Client: The target is a nickel-type superoxide dismutase maturation protease from Chloroflexota, or possibly one domain of it. Where does my nanobody sit?

Target: MLAARVAERVRITGPSMEPVLRDGDRVLVNRLAYLLRRPRPGEVVLARVSTVPGGVTVKRIAAVEGSGHLILLGDNRAQSTDSRHFGAVPPRAVVGRVWYRYWPPQRRGRLPRPAVHAPATAPTRGGTTAGVAAPAGPAIMTVAGAEGPKRE

Starting nanobody: QVQLVESGGGLVQAGGSLTLSCVASGRTSSILEMGWFRQAPGKEREFVAAIVVGIGMPNYADSVKGRFTISRDDAKNTVYLQMNSLKPEETAVYYCAAARPPYDYRRPENYKYWGQGTQVTVSS

Computed backbone of the complex, before any changes:
């Protein structure tokens, strides 16, 4: 299905992108966002990082290095495992741009800029992201937003 | 190899306003975050505010939220701290600091580069 290949539904777990994205939020990933242009600081991406639980993470691009590698940070600085831990990420590891929260309905919309004063929500979650069974239509992936201290 | 120079300190009445500036020079491409700390006589340096310079993501100490604003002029490699509604207990030397992001942007030991400081005195 063409829509399934260009857009992907992802469920967020963990606190690392609070308050912009919260545990249980469901988002759309545009897999074609970077076909004709490069990722830019401020955009939120789904990226492959082999060292995080589940092998994927959702983070904000804080900077682009001269090599084109991306410095990724969680919006919840205190409870994020990000480029401070796994280094810069090559652009080919980006699955797509996370741009729209479609669930829950009360917070549906495009992703806002990082919050200035909002504190992280209390629970720390260290969790392995488990994928749901592959449905016949668009798949929903569960992606940990990366937590503070890792589950080890 | 990064130099930070603060300016804008001085004497101000309680309730008044002051804007601090910090100009970064040298290898500024290695800086991801800049912040402000302050140190009153006989006390340790305490966090005031920080900003992720590439995206303008700010963070503030609870004691200054709503009164202080950190911002950046990318063209000038300059970070500003606008301080409103100043209180006498905010009298301190204010320092600019810079680093790649540490685990805790609130701790001064996580910053590699520091300015010489600028005195802010708030009279009652």

Consultant: On strands carrying target Ala62, Glu65, Ile71 and Leu73, with loop residues Pro41, Arg77 and Pro114 and helical Arg84 also in the site. The binder's CDR2 and CDR3 supply most contacts. Every structure and outcome here is computed, not measured. Numbering runs sequentially along each chain, without an antibody scheme.

Client: Does the binder swap p.Leu32Pro give tighter binding than our starting reference?

Consultant: No, predicted binding is far weaker. Leu32 in CDR1 grazes target Ala63 and Ile71, whereas the variant has no reliable placement. Proline restricts the backbone and may distort this loop.

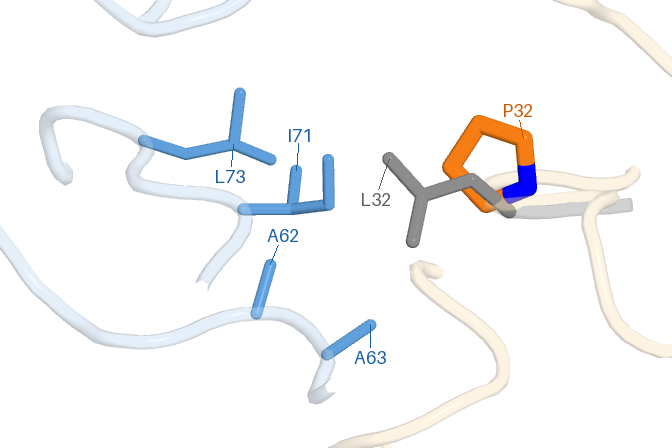
The p.Leu32Pro swap on the earlier pose, with the old side chain gray, the new orange, and target residues including Ala63 and Ile71 blue. Dashes in these pictures mark polar contacts in a single prediction; the text follows the consensus of the predictions, so the two can differ.

Client: How does p.Ile55His with p.Tyr103Ser affect recognition?

Consultant: Predicted recognition suffers badly. Binder Ile55 rests against target Pro41, Gly42 and Ala62, while binder Tyr103 meets target His85 and makes a backbone hydrogen bond with Arg84. No convincing pose survives. Either polar replacement could cost packing.

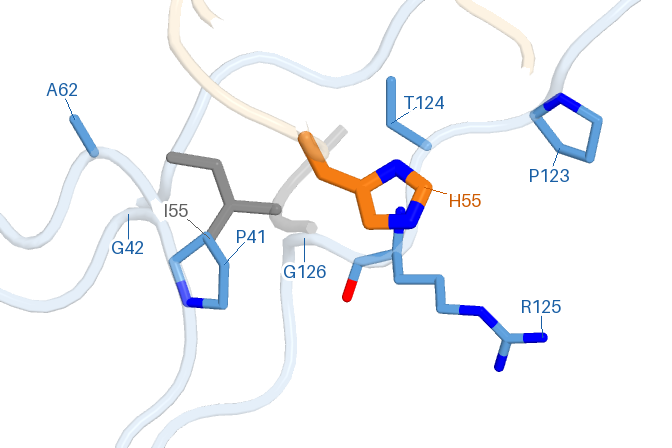
The p.Ile55His swap near target Pro41, Gly42 and Ala62.

Client: If we introduce p.Ile55Phe and p.Pro58Tyr, should we expect improvement?

Consultant: No, expect a steep decline. These CDR2 residues lie against the target's Pro41 patch and Val116 respectively, and the variant cannot be placed confidently. The aromatic rings may be too bulky, though neither is tested alone.

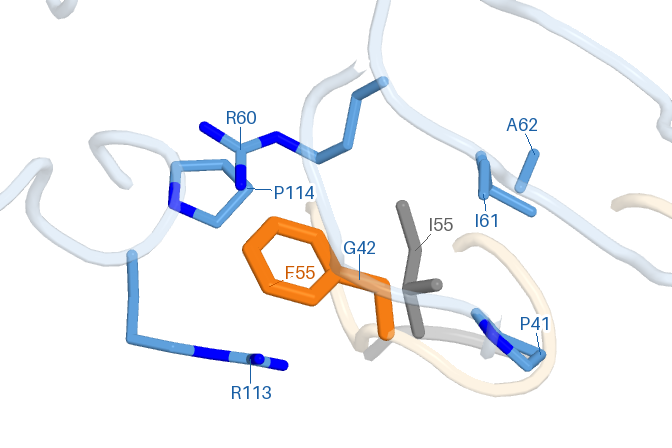
The p.Ile55Phe swap on the earlier pose, near target Pro41, Gly42 and Ala62.

Client: Do p.Pro58Thr and p.Tyr111Trp strengthen the hold?

Consultant: Yes, predicted binding strengthens, and this becomes the reference. Binder Pro58 packs against target Val116, while threonine only brushes Val116 and His117. Binder position 111 has no steady contact before or after. The contacts don't explain the gain or which swap supplies it.

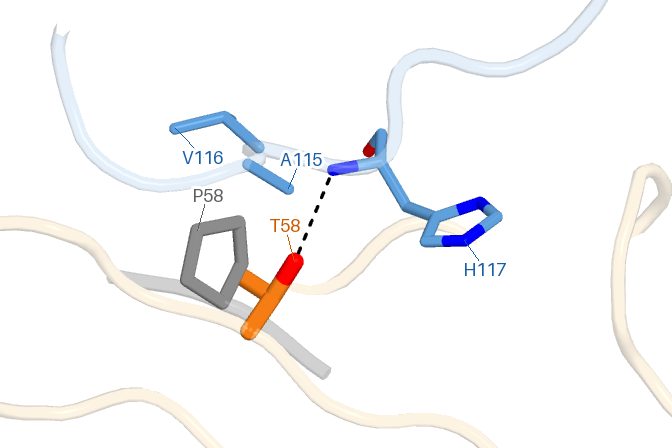
The p.Pro58Thr swap beside target Ala115, Val116 and His117.

Client: Does the p.Gly54Ala variant still hold on as well?

Consultant: Yes, and it's predicted to do better, so it becomes the reference. Glycine at this CDR2 position makes no lasting contact, while alanine's methyl just reaches target Pro41 and Ala62. It may fill a little space or steady the loop.

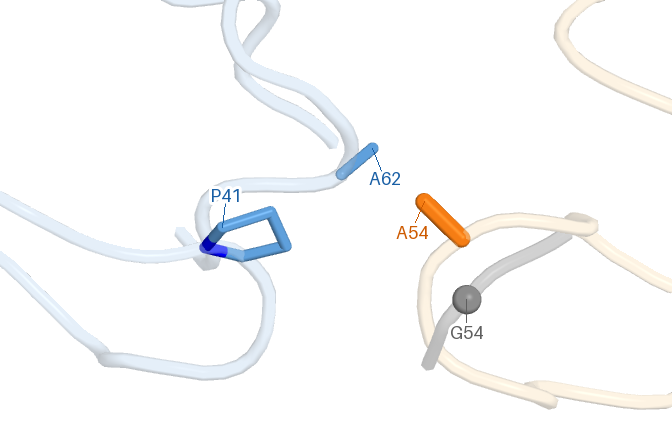
The p.Gly54Ala swap beside target Pro41 and Ala62.

Client: Assume we add p.Val52Met and p.Arg106Trp. Is binding predicted to drop?

Consultant: Yes, sharply. Binder Val52 lightly touches target Ala62, Leu73 and Arg77, and binder Arg106 has no steady partner. The variant lacks a dependable pose. Methionine might crowd the interface, or tryptophan might disturb CDR3.

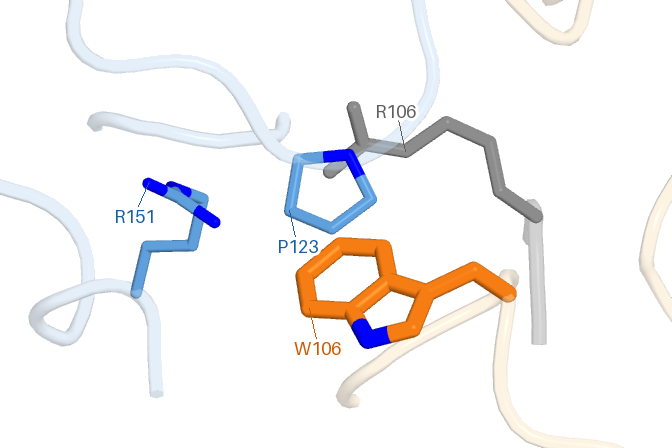
The p.Arg106Trp swap with target Pro123 and Arg151.

Client: With p.Tyr103Arg and p.Asn110Ser, is binding tighter than the reference's?

Consultant: Yes, modelled binding is tighter, and both swaps join the reference. The pose shifts, and binder Arg103 keeps the backbone hydrogen bond to target Arg84 without tyrosine's packing against His85. Binder position 110 makes no steady contact either way. These contacts leave the gain unexplained.

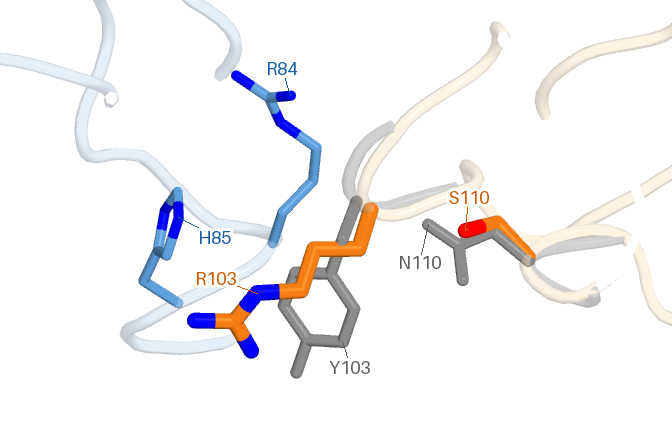
The p.Tyr103Arg and p.Asn110Ser swaps, with the old binder laid onto the new pose and target Arg84 and His85 shown.

Client: Could you help me understand what p.Pro102Gly does to recognition?

Consultant: It suffers greatly in the prediction. Binder Pro102 makes a backbone hydrogen bond to target Arg77, whereas glycine merely skims target Arg84. The binder moves and its Arg103 loses its hydrogen bond, although packing appears elsewhere. Proline's rigidity probably holds CDR3 in shape for both bonds.

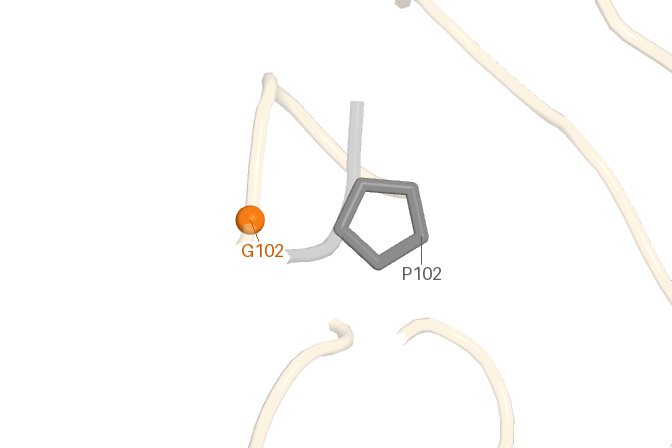
The p.Pro102Gly swap, with the old binder laid onto the new pose.

Client: Should we expect p.Ile55Thr with p.Arg103His to improve the binder?

Consultant: No, expect a large decline. Binder Thr55 only grazes the patch that isoleucine packs against, and His103 lacks the hydrogen bond to target Arg84. In the shifted pose, binder Arg100 loses its salt bridge to target Glu65, and binder Pro101 moves from target Leu73 to Ile71. Either swap could be responsible.

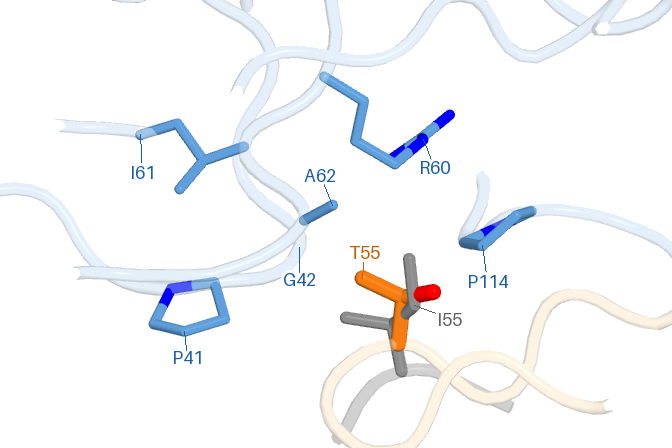
The p.Ile55Thr swap near target Pro41, Ala62 and Pro114, with the old binder laid onto the new pose.

Client: Do p.Gly56Ile and p.Asn59Phe strengthen binding?

Consultant: No, computed binding gets much weaker. Binder position 56 gains packing against target Ala115 and Val116, and position 59 goes from brushing target Arg77 to lying against it. But the pose shifts, and binder Ile55 loses target Ala62. The added bulk may unseat CDR2.

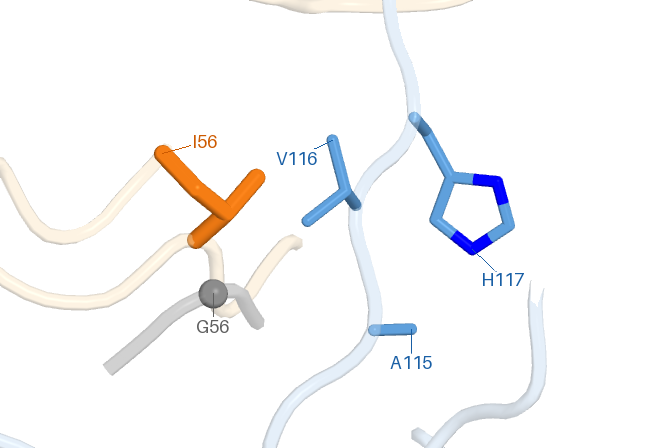
The p.Gly56Ile swap beside target Ala115, Val116 and His117.

Client: With p.Ala54Tyr and p.Pro101Trp, does it hold as well as before?

Consultant: No, its predicted hold is far poorer. Binder Tyr54 presses against target Pro41, which alanine only brushes, while binder position 101 trades target Leu73 for Ile71 and Arg84. Further contacts form as the binder moves, so the large rings may impose a less favorable fit despite the extra contact.

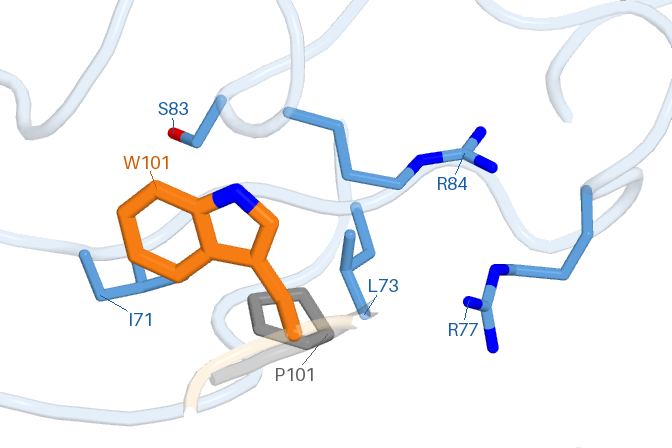
The p.Pro101Trp swap near target Ile71, Leu73 and Arg84.

Client: Suppose this round makes p.Arg103Tyr alone. Is binding predicted to drop?

Consultant: Yes, steeply. Tyrosine lies against target Arg84 without the backbone hydrogen bond, and the shifted binder loses its Glu65 salt bridge and its Pro101 contact with target Leu73. This isolates arginine's value in the present reference, perhaps through positioning CDR3.

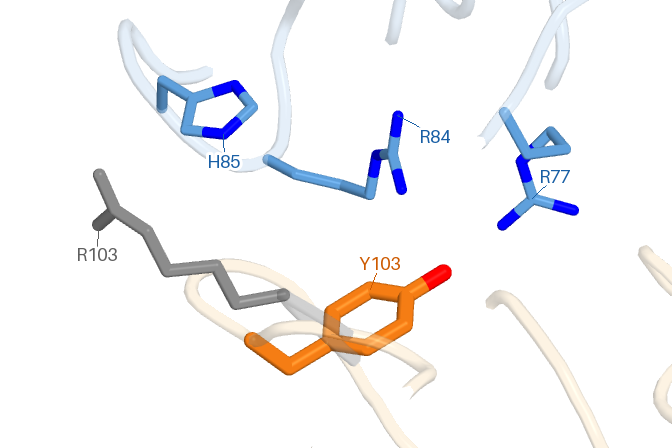
The p.Arg103Tyr swap near target Arg77, Arg84 and His85.

Client: Does p.Ile55Trp with p.Asn59Tyr bind more tightly than the reference?

Consultant: No, far less tightly, by prediction. As the pose shifts, binder Trp55 picks up target Arg60 and Ile61 but leaves Pro41. Binder Tyr59 packs against target Arg77 and hydrogen-bonds to the Asp75 backbone. These richer contacts don't explain the loss, though tryptophan may fit the patch poorly.

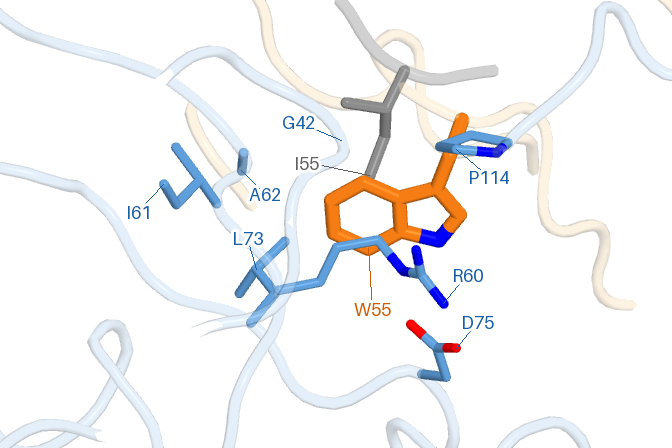
The p.Ile55Trp swap near target Arg60, Ile61 and Ala62.

Client: What effect does p.Tyr105Gly have on recognition?

Consultant: Modelled recognition suffers severely. Tyr105 in CDR3 lies against target Arg77, and glycine offers no steady contact. The pose changes, and binder Pro102 and Arg103 lose their backbone hydrogen bonds, suggesting the ring supports the neighboring loop.

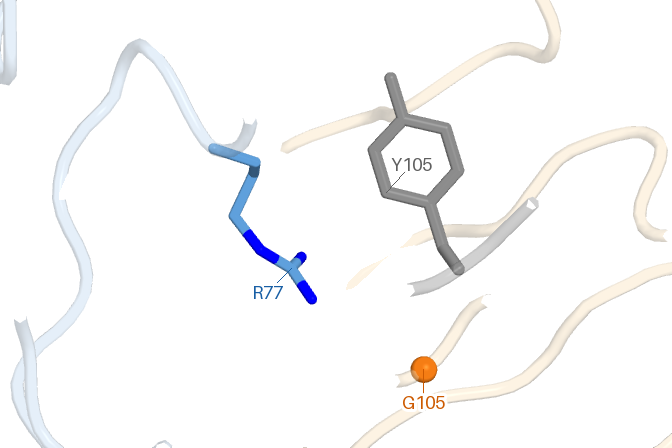
The p.Tyr105Gly swap beside target Arg77.

Client: If we introduce p.Ala54Gly and p.Arg103Tyr, should the binder improve?

Consultant: No, expect a marked decline. Glycine gives up the light touch on target Pro41 and Ala62. Tyrosine again replaces the hydrogen bond to target Arg84 with packing, and the salt bridge to target Glu65 disappears. The resemblance to p.Arg103Tyr alone suggests that swap could suffice.

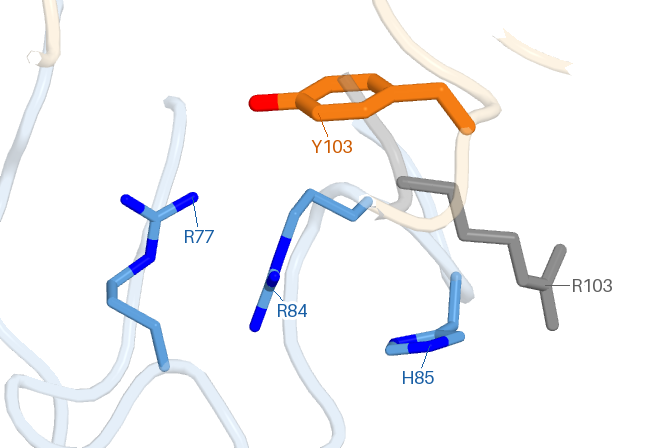
The p.Arg103Tyr swap with target Arg77, Arg84 and His85.

Client: Does p.Met57Arg strengthen the hold?

Consultant: No, predicted binding weakens greatly. Binder Met57 rests on target Pro114, while the arginine variant finds no trustworthy pose. A positive charge may be unwelcome at this nonpolar contact near target Arg77.

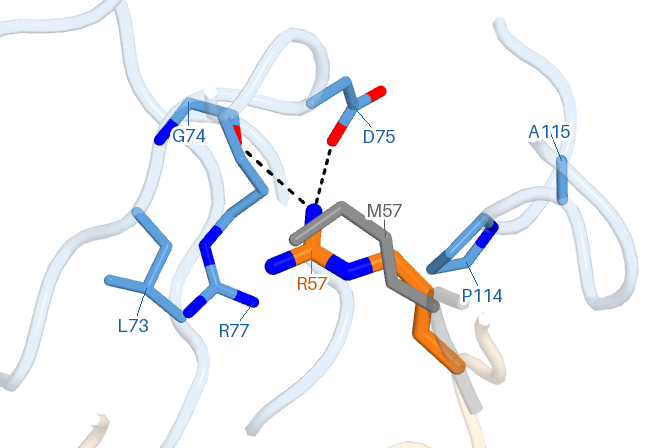
The p.Met57Arg swap near target Asp75, Arg77 and Pro114.

Client: Does the p.Tyr105Asp variant hold on as well as the reference?

Consultant: No, it's predicted to hold far less well. Aspartate forms salt bridges with target Arg77 and Arg84, but the binder shifts, losing both CDR3 backbone hydrogen bonds and its Pro101 packing against target Leu73. Together with the glycine result, this suggests the ring provides support that opposite charge cannot replace.

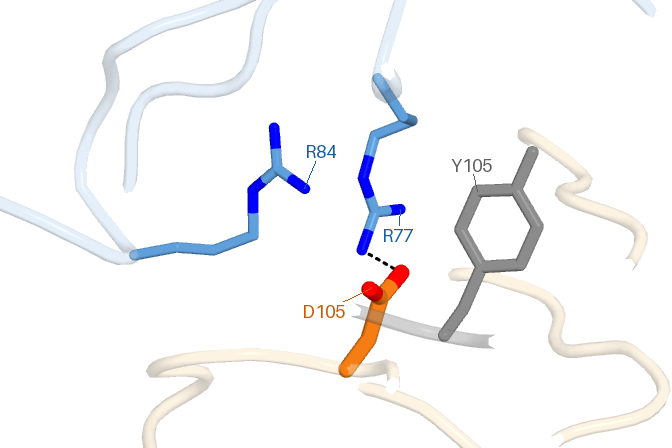
The p.Tyr105Asp swap beside target Arg77 and Arg84.

Client: Assume p.Ile55Phe and p.Met57Asn are introduced. Is binding predicted to drop?

Consultant: Yes, by a lot. In an altered pose, binder Phe55 keeps target Ala62 but exchanges Pro41, Gly42 and Pro114 for Arg60 and Leu73. Binder Asn57 hydrogen-bonds to the target's Asp75 backbone instead of resting on Pro114. The lost nonpolar fit probably outweighs that bond.

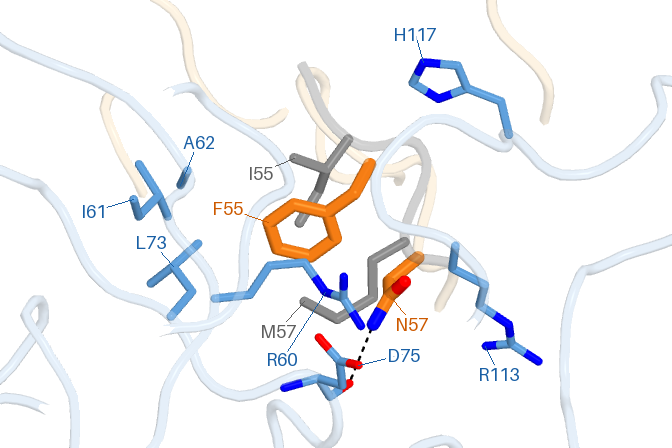
The p.Ile55Phe and p.Met57Asn swaps near target Arg60, Ala62, Leu73 and Asp75.

Client: Which design comes out best overall?

Consultant: The one carrying p.Gly54Ala, p.Pro58Thr, p.Tyr103Arg, p.Asn110Ser and p.Tyr111Trp. It is predicted to bind far better than the start, with a confidently modelled interface.

Its sequence: QVQLVESGGGLVQAGGSLTLSCVASGRTSSILEMGWFRQAPGKEREFVAAIVVAIGMTNYADSVKGRFTISRDDAKNTVYLQMNSLKPEETAVYYCAAARPPRDYRRPESWKYWGQGTQVTVSS

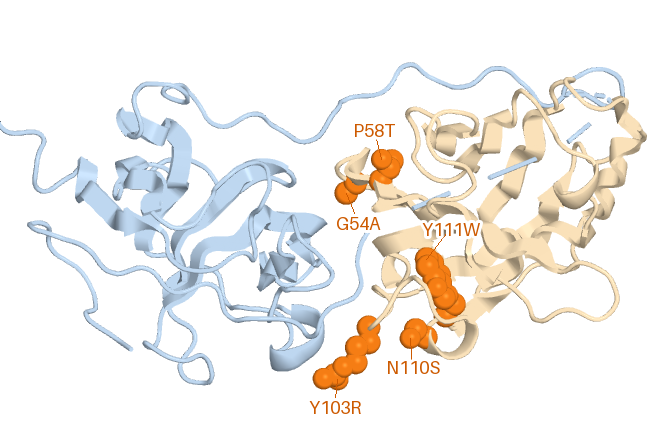
The final complex, with the target pale blue, the binder pale orange and side chains differing from the start as orange spheres.

Client: So what does this target want from a binder?

Consultant: The predictions favor moderately sized nonpolar side chains: binder Ile55 against target Pro41, Gly42, Ala62 and Pro114, binder Met57 against Pro114, and binder Leu32 against target Ala63 and Ile71, with a small alanine at binder position 54. They also favor keeping the salt bridges from binder Glu33 to target Arg77 and binder Arg100 to target Glu65.

In CDR3, they favor Pro101 on target Leu73, the Tyr105 ring on target Arg77, and Pro102 and Arg103 making backbone hydrogen bonds to target Arg77 and Arg84. They argue against glycine at binder positions 102 and 105, proline at 32, charge at 57 or 105, and extra bulk in CDR2, though that last evidence comes from paired swaps. New contacts that displace this arrangement tend to come with weaker predicted binding.